Student: The target is the C-terminal domain of rat glutathione S-transferase alpha-4: DLKERVRIDMYADGTQDLMMMIIGAPFKAPQEKEESLALAVKRAKNRYFPVFEKILKDHGEAFLVGNQLSWADIQLLEAILMVEEVSAPVLSDFPLLQAFKTRISNIPTIKKFLQPGSQRKPPP

The starting binder is a nanobody, numbered sequentially along its chain: EVQLVESGGGLVQPGRSLTLSCAASGFTVSRKVMGWYRQAPGKQRELVAAIRRTITLYADSVKGRFTISRDNAKNSIYLQMNSLRPEDTALYYCAATSLLSNEDYWGQGTQVTVSS

A model of the two together, with the target as the first chain:
């Protein structure tokens, strides 16, 4: 459905702002760093991850959009991994996202893409 | 032993370009949040750009003109500075930090002077 695809893309793009907040935090004073990281984790848990958990539940498929890997899956995986660097138990309330992380991370082209030193273009 | 060594600074005319380099040793740049700071005389040090994984961040004053990049094979980061202005004159520092620790590593800095 085109409407649902646009919504998924909007939320996936929103995680870019979340990730920028996370990488900017270490350059702040220690208290501001802690506050920014806590806010990022809170937004992930309360705004983004619940939406994606429901999408996976309602969709019932391996991927966010259709039956094939898309850019939205890669963006969500990157957001999950970065938030987990800040708060390891963040997915404790999101079993479908836990499964999603494992499933997408183990796709061979994605493993190569996520390695340090990889180019930033998506896999074909 | 952690080291960050900046290079590429110099004197340039307004509107020209420079590329700064930062070679790291003692850690892997892809495992850190890497960044460029600058400090003009009499001013506070300010973040210019940062990179982690696929995500980059820029100060508003340099967006569209500067580009941070990372070469994991050379264990280095770069700052491509285009359309330079006199207000970009500063000592530019390479920095490395982690999301959870407060251990920061800094280079010695490389001077960029934009003047006619």
């Amino acid at each position: 459905d085109l409407k649902e695809r646009v919504r998924i893309d909007m939320y996936a793009d929103g995680t870019q702002d979340l990730m920028m907040m996370i990488i900017g935090a270490p350059f702040k004073a220690p208290q501001e760093k802690e506050e920014s990281l806590a806010l990022a984790v809170k937004r992930a848990k309360n705004r983004y991850f619940p939406v994606f958990e429901k999408i996976l539940k309602d969709h019932g498929e391996a991927f966010l959009v259709g039956n094939q890997l898309s850019w939205a899956d890669i963006q969500l995986l990157e957001a999950i991994l970065m938030v987990e660097e800040v708060s390891a138990p963040v997915l404790s309330d999101f079993p479908l996202l836990q499964a999603f992380k494992t499933r997408i991370s183990n796709i061979p082209t994605i493993k190569k893409f996520l390695q340090p030193g990889s180019q930033r273009k998506p896999p074909p | 032993e952690v080291q960050l060594v900046e290079s590429g600074g110099g004197l340039v005319q307004p509107g020209r370009s420079l590329t700064l380099s930062c070679a790291a040793s003692g850690f892997t740049v892809s495992r850190k949040v890497m960044g460029w700071y600058r400090q003009a005389p009499g001013k506070q040090r300010e973040l210019v750009a940062a990179i982690r994984r696929t995500i980059t961040l820029y100060a508003d004053s340099v967006k569209g003109r500067f580009t941070i990049s990372r070469d994991n094979a050379k264990n280095s980061i770069y700052l491509q500075m285009n359309s330079l202005r006199p207000e970009d004159t500063a000592l530019y520092y390479c920095a490395a930090t982690s999301l959870l620790s407060n251990e920061d590593y800094w280079g010695q800095g490389t001077q960029v002077t934009v003047s006619s």

All structures and binding effects here are computed predictions, untested by experiment.

Is replacing the binder's M34→F and A50→I beneficial, detrimental or neutral?

Tutor: Strongly detrimental, by prediction. In the starting design, binder A50 rests against target F27, which M34 only grazes. The variant has no reliable modelled pose, so crowding by the larger side chains is only a guess. The starting design remains the parent, the best so far, on which the next step builds.

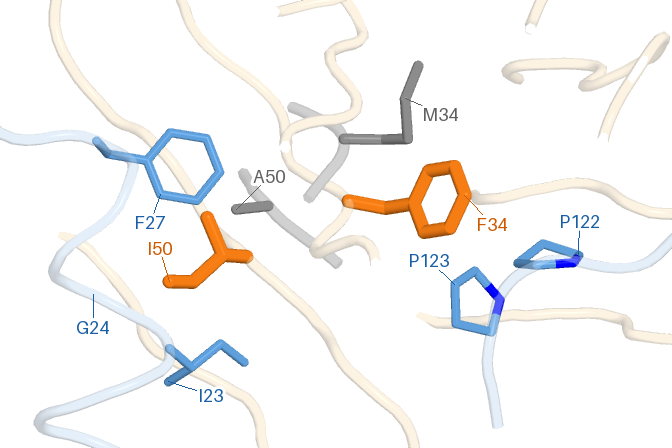
A50→I and M34→F near target I23, G24 and F27, with old side chains gray, new ones orange and target residues blue. Here and below, any dashes link polar atoms that lie close in one sampled model; the description keeps to bonds found in a majority of the models.

Student: Does I55→N strengthen binding?

Tutor: No, predicted binding gets weaker. In the binder's CDR2 loop, I55 lies against target M19, M20 and I23. Asparagine loses M20, and its polar amide probably suits this greasy patch poorly.

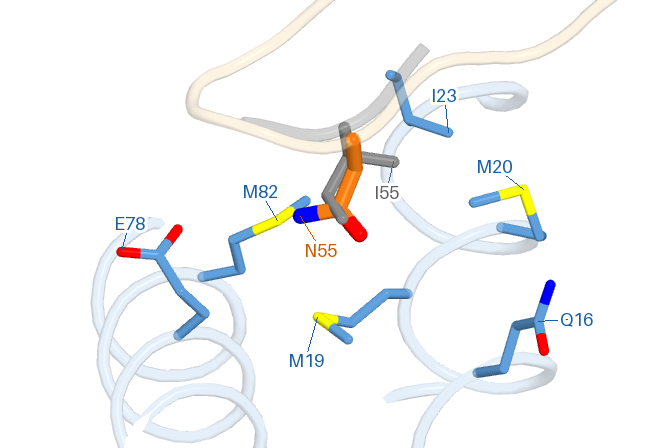
I55→N near target M19, M20 and I23.

Student: Is R52→Y with T97→A an upgrade over the parent?

Tutor: Yes, it's a predicted upgrade, and both carry forward. In CDR2, tyrosine trades arginine's salt bridge to target E85 for a hydrogen bond, keeps I23 and adds packing against M82 and E85. A ring with a polar tip plausibly suits this mixed surface. In CDR3, alanine retains threonine's contacts with target P26 and F27. Neither replacement can take sole credit.

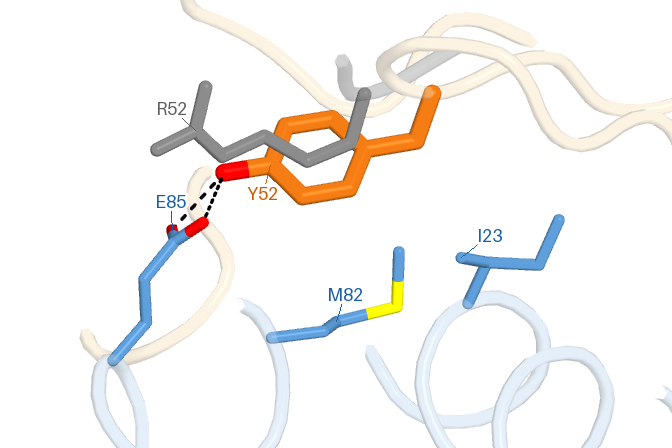
R52→Y near target I23, M82 and E85.

Student: What's the verdict on T28→N with S98→I?

Tutor: Unfavourable, with weaker predicted binding. Binder position 28, in CDR1, has no lasting target contact either way, and position 98 keeps its backbone hydrogen bond to target K33. The contacts don't explain the loss.

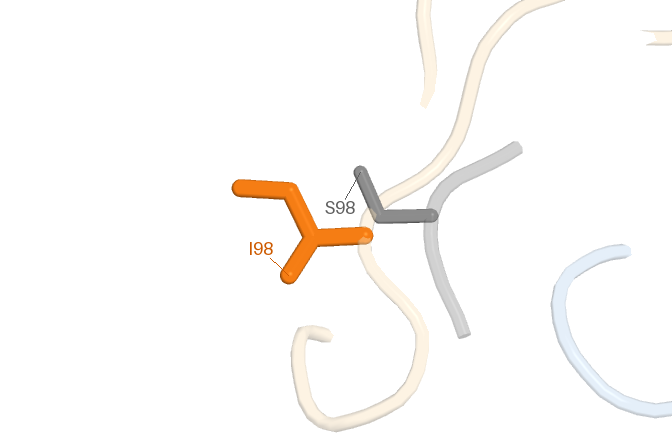
S98→I, with no target residue near enough to draw.

Student: Could I55→V boost affinity?

Tutor: Yes, a boost is predicted, and valine joins the parent. It keeps target M19, M20 and I23 and also meets M82. Given the result with asparagine, this site seems to prefer a hydrophobic side chain, with the smaller valine perhaps fitting more easily than isoleucine.

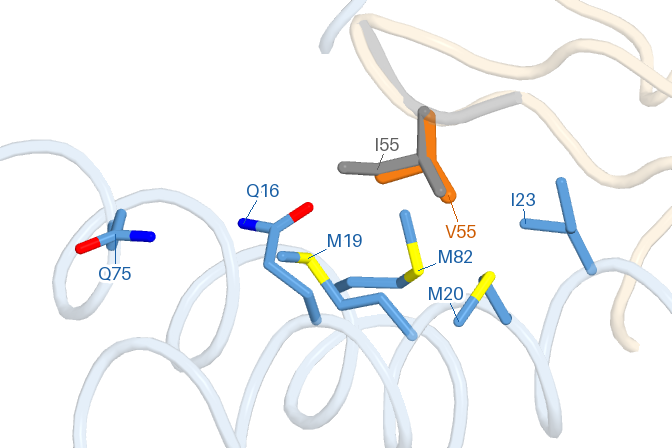
I55→V near target M19, M20, I23 and M82.

Student: Briefly: S98→G with D104→K, and binding?

Tutor: Essentially no predicted effect, so neither is kept. Glycine preserves the bond to target K33, which needs only the binder's backbone. Also in CDR3, lysine forms a hydrogen bond to the backbone of target K28, where aspartate has no stable contact, but binder W106 loses target F27. Gains and losses may cancel.

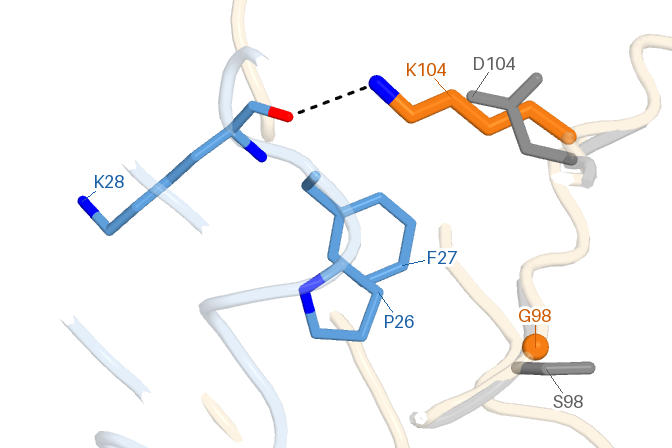
S98→G and D104→K, with target P26, F27 and K28.

Student: Which label fits V33→P, T54→G and D104→K together: beneficial, detrimental or neutral?

Tutor: Beneficial in the prediction, and all three enter the parent. In CDR1, valine touches target I23 and P26, whereas proline covers P26 and F27. Glycine gives up threonine's contact with target F113, and lysine only skims target P26 to K28. Meanwhile, the binder's framework engages target F27: Y37 hydrogen-bonds to its backbone, and L47 and A50 settle against it. Better seating around F27 may explain the gain, though no replacement is isolated.

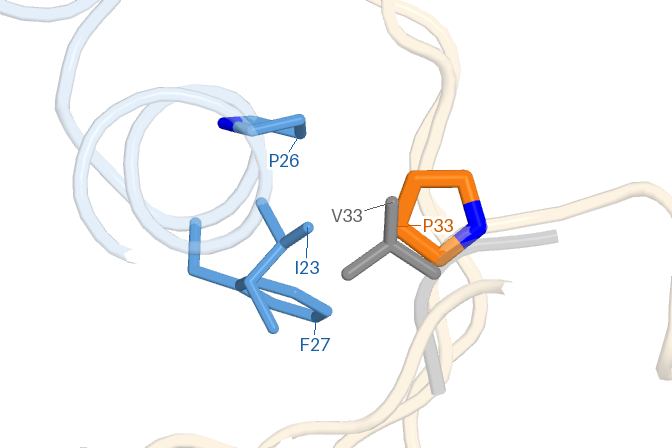
V33→P near target I23, P26 and F27.

Student: Do R53→D, L99→V and K104→V strengthen binding?

Tutor: No, predicted binding gets much weaker. Binder R53 forms a salt bridge with target E85 while sitting near the like-charged R120; aspartate reverses this, pairing with R120 and facing E85's negative charge. Valine at 99 keeps the backbone bond to target K33 but loses leucine's packing against I22, P26 and E85. Position 104 stays marginal. Lost reach and charge repulsion could both contribute.

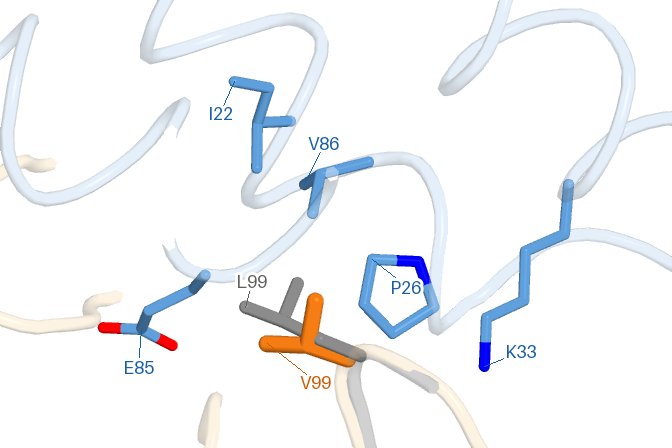
L99→V near target I22, P26, K33 and E85.

Student: Are Y52→L, L99→N and N102→Q an upgrade?

Tutor: No, they're a large predicted downgrade, with no dependable pose to inspect. In the parent, Y52 hydrogen-bonds to target E85, L99 lies against target I22 and P26, and N102 touches target P30. Removing both the aromatic ring and the hydrophobic side chain at 99 plausibly undermines the interface.

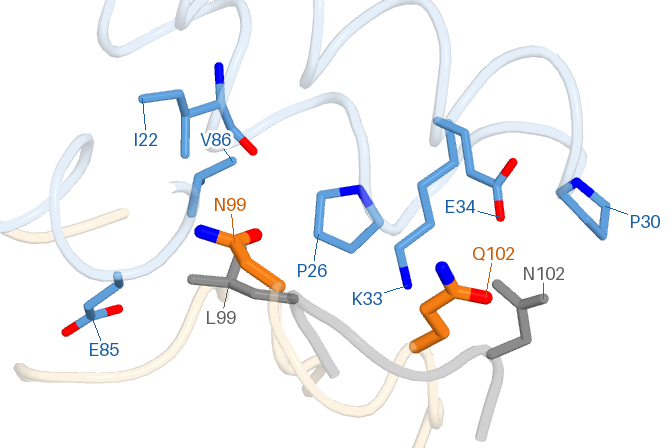
L99→N and N102→Q, with target I22, P26, P30 and K33.

Student: What's the verdict on L99→D with L100→M?

Tutor: Very unfavourable, with far weaker predicted binding and no trustworthy pose. Binder L100 only brushes the target in the parent. Aspartate at 99 would put a negative charge beside the target's hydrophobic I22 and acidic E85, making it the likelier culprit, though that is an inference.

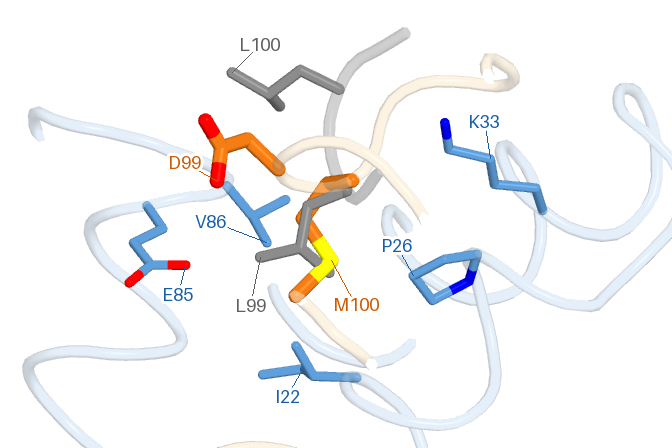
L99→D and L100→M, with target I22, P26, E85 and V86.

Student: Could S98→D boost affinity?

Tutor: No, binding is expected to stay level, and the parent keeps serine. Aspartate makes the same backbone hydrogen bond to target K33, as glycine and isoleucine do, so that bond appears indifferent to the side chain.

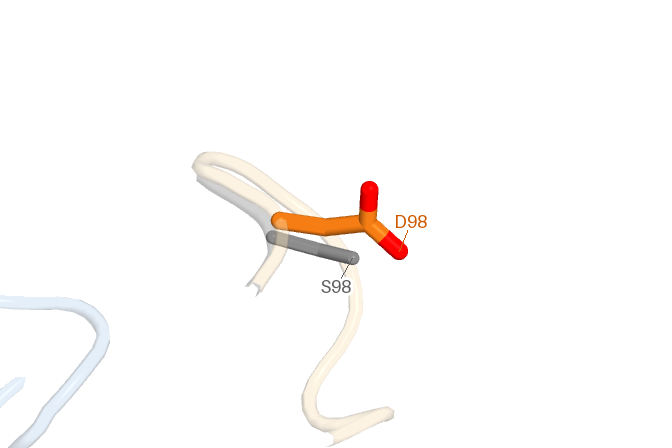
S98→D, with no target residue close enough to show.

Student: Briefly: G54→T, A97→T and K104→D, and binding?

Tutor: Restoring these starting residues impairs predicted binding. Unlike glycine, binder T54 packs against target W71, E78, F113 and R120 and hydrogen-bonds to Q75. Binder T97 adds a bond to the backbone of target P26, while D104 has no stable contact and N102 loses target P30. The added contacts don't explain the decline, though burying polar groups can cost more than their bonds repay.

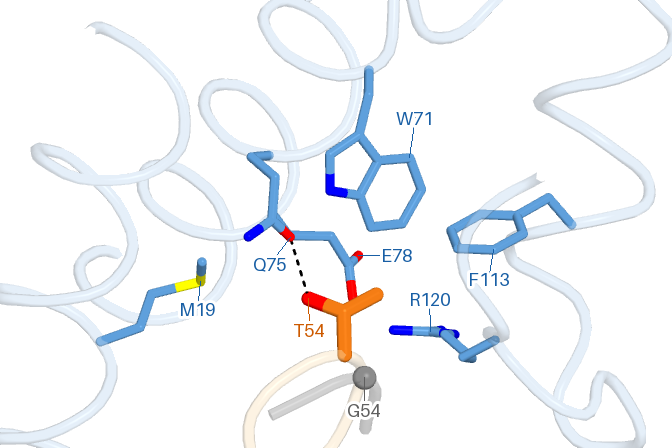
G54→T near target W71, Q75, E78, F113 and R120.

Student: Choose a label for M34→G, G35→I and L100→W: beneficial, detrimental or neutral.

Tutor: Detrimental, as modelled. Binder position 34 loses its faint touch on target F27, while isoleucine presses against target I23 and F27, and tryptophan against E85. The pose shifts: binder P33 leaves target P26 and F27, and Y37 loses its hydrogen bond. The added bulk may push the binder out of its seat.

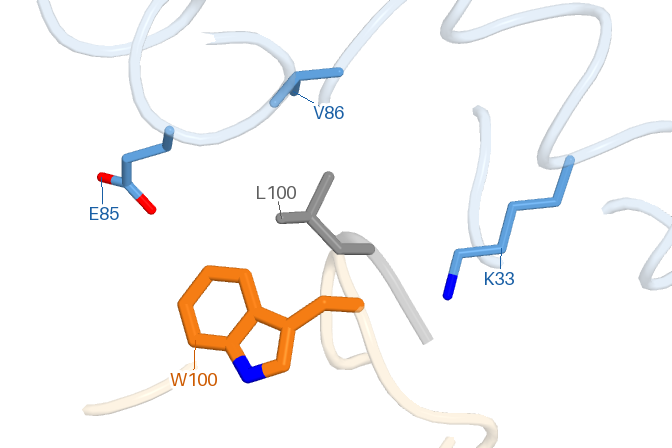
L100→W near target K33, E85 and V86.

Student: Does P33→L with Y52→W strengthen binding?

Tutor: No, computed binding gets far weaker. Leucine adds target I23 to proline's contacts. Tryptophan retains tyrosine's packing partners but loses the hydrogen bond to target E85. Binder Y37 and N72 also lose their bonds to the target backbone at F27 and G117, suggesting that the larger residues disturb the wider fit.

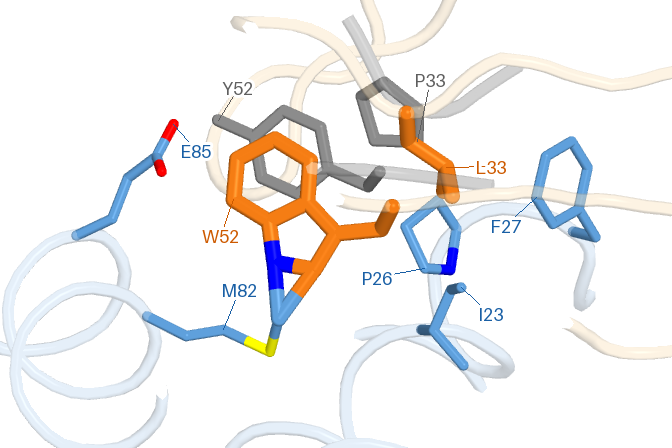
Y52→W and P33→L, with target I23, P26, F27, M82 and E85.

Student: Is R31→F with R53→W an upgrade?

Tutor: No, it's a predicted downgrade. In CDR1, phenylalanine loses arginine's contact with target P116. Tryptophan lies against target L81, M82 and L114 but forfeits the salt bridge to E85. The new hydrophobic packing apparently fails to cover those losses.

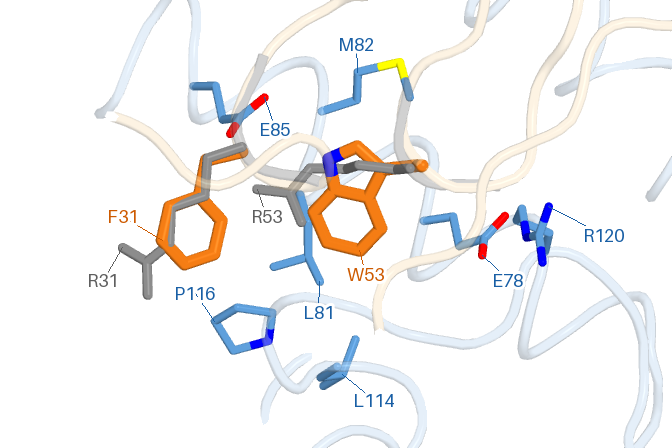
R53→W and R31→F, with target L81, M82, E85, L114 and P116.

Student: What's the verdict on P33→S with T56→E?

Tutor: Unfavourable: modelled binding weakens. Serine keeps target P26 and F27 and adds a hydrogen bond to the backbone of I23. Binder position 56 still just grazes target M20 and I23, while neighbouring L57 loses M20. The cost may come from losing proline's rigidity or from placing a charge beside a hydrophobic patch.

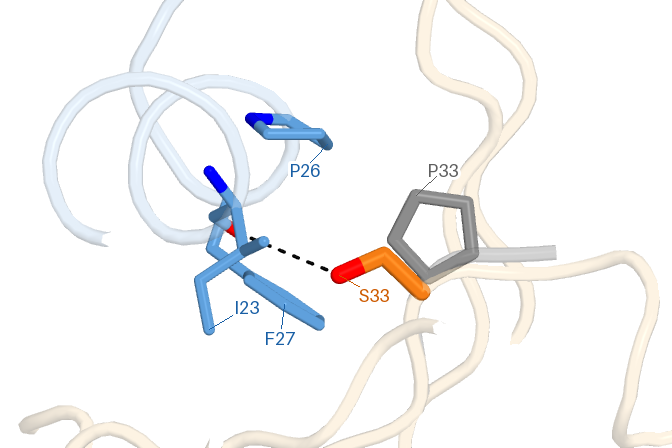
P33→S near target I23, P26 and F27.

Student: Could I51→L, Y52→K and N102→Y boost affinity?

Tutor: No, a sharp reduction is predicted. Binder position 51 loses its slight contact with target I23. Lysine forms a salt bridge with target E85, and tyrosine at 102 adds packing against target K33 and a hydrogen bond to E34. However, the pose shifts, separating binder P33 from target P26 and F27 and breaking the bond from binder Y37. Those losses may outweigh the new polar contacts.

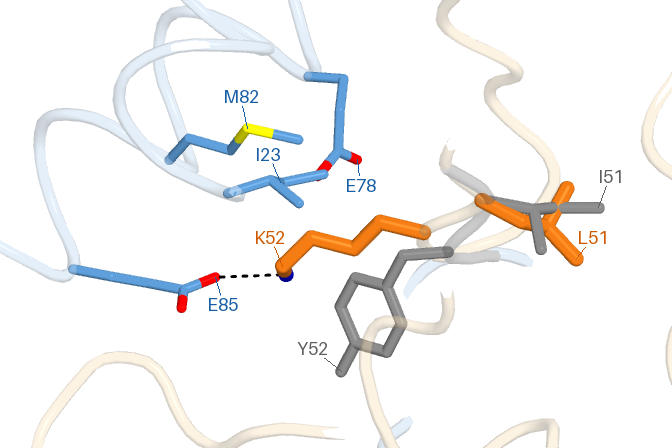
Y52→K and I51→L, with the old binder laid onto the new pose, near target I23, E78, M82 and E85.

Student: Briefly: P33→M with G54→D, and binding?

Tutor: They greatly impair it, by prediction. Methionine adds target I23 to proline's contacts, as leucine does. Aspartate puts a negative charge near target E78, which glycine hardly touches, and binder V55 loses target M20. Repulsion, bulk or both could be responsible.

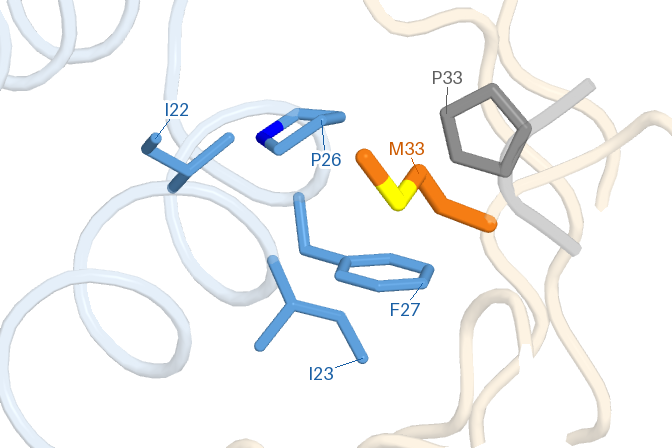
P33→M near target I22, I23, P26 and F27.

Student: Is A97→I beneficial, detrimental or neutral?

Tutor: Strongly detrimental in the prediction. Isoleucine still touches target P26 and F27, but binder P33 loses both, and Y37 loses its hydrogen bond to F27's backbone. This replacement comes alone, so it is good evidence that position 97 needs to be small, probably to let its neighbours reach the target.

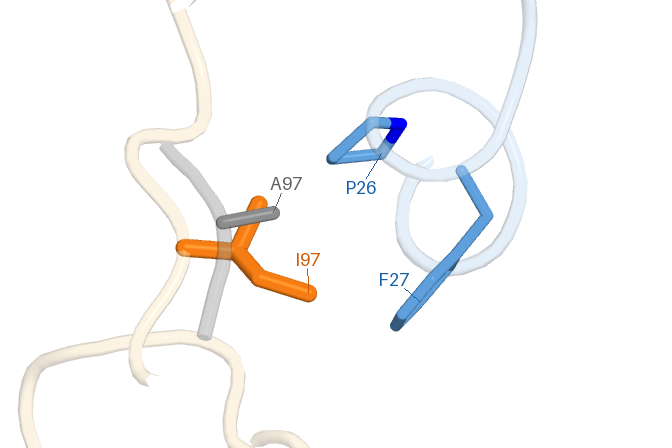
A97→I near target P26 and F27.

Student: Which design comes out best overall?

Tutor: The one carrying V33→P, R52→Y, T54→G, I55→V, T97→A and D104→K: EVQLVESGGGLVQPGRSLTLSCAASGFTVSRKPMGWYRQAPGKQRELVAAIYRGVTLYADSVKGRFTISRDNAKNSIYLQMNSLRPEDTALYYCAAASLLSNEKYWGQGTQVTVSS

It is predicted to bind far better than the start, and its interface is modelled with confidence.

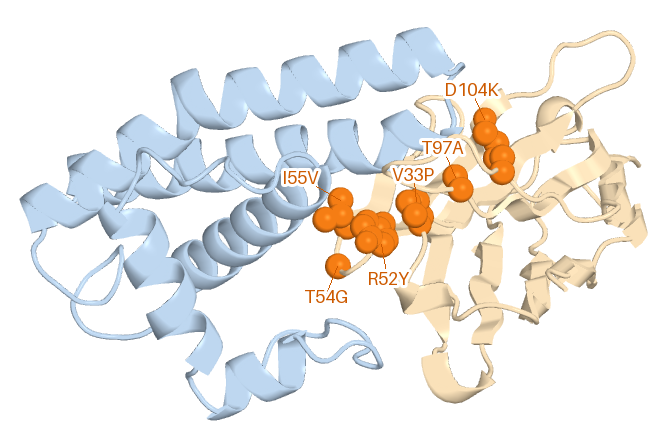
The whole final complex, with the target pale blue, the binder pale orange and side chains that differ from the start as orange spheres.

Student: What does this target want from a binder?

Tutor: The predictions favour a close fit around target P26 and F27, made by compact binder residues, proline at 33 and alanine at 97, with framework Y37, L47 and A50. The target's M19, M20 and I23 patch prefers hydrophobic partners, with valine the best tried at binder position 55 and L57 alongside.

Around target M82 and E85, they favour tyrosine at binder position 52 and arginine at 53, combining packing with polar bonds, while leucine at 99 reaches target I22 and P26. These preferences, like that for proline, rest on combined replacements and are less certain. Hydrogen bonds from the CDR3 backbone to target K33, and from framework N72 to the target's G117 to Q119 loop, round out the interface.

The predictions argue against bulk at binder positions 33 and 97, polar side chains at 55 and 99, and acidic residues facing target E78 or E85. They also disfavour new contacts that come at the price of the fit around target P26 and F27.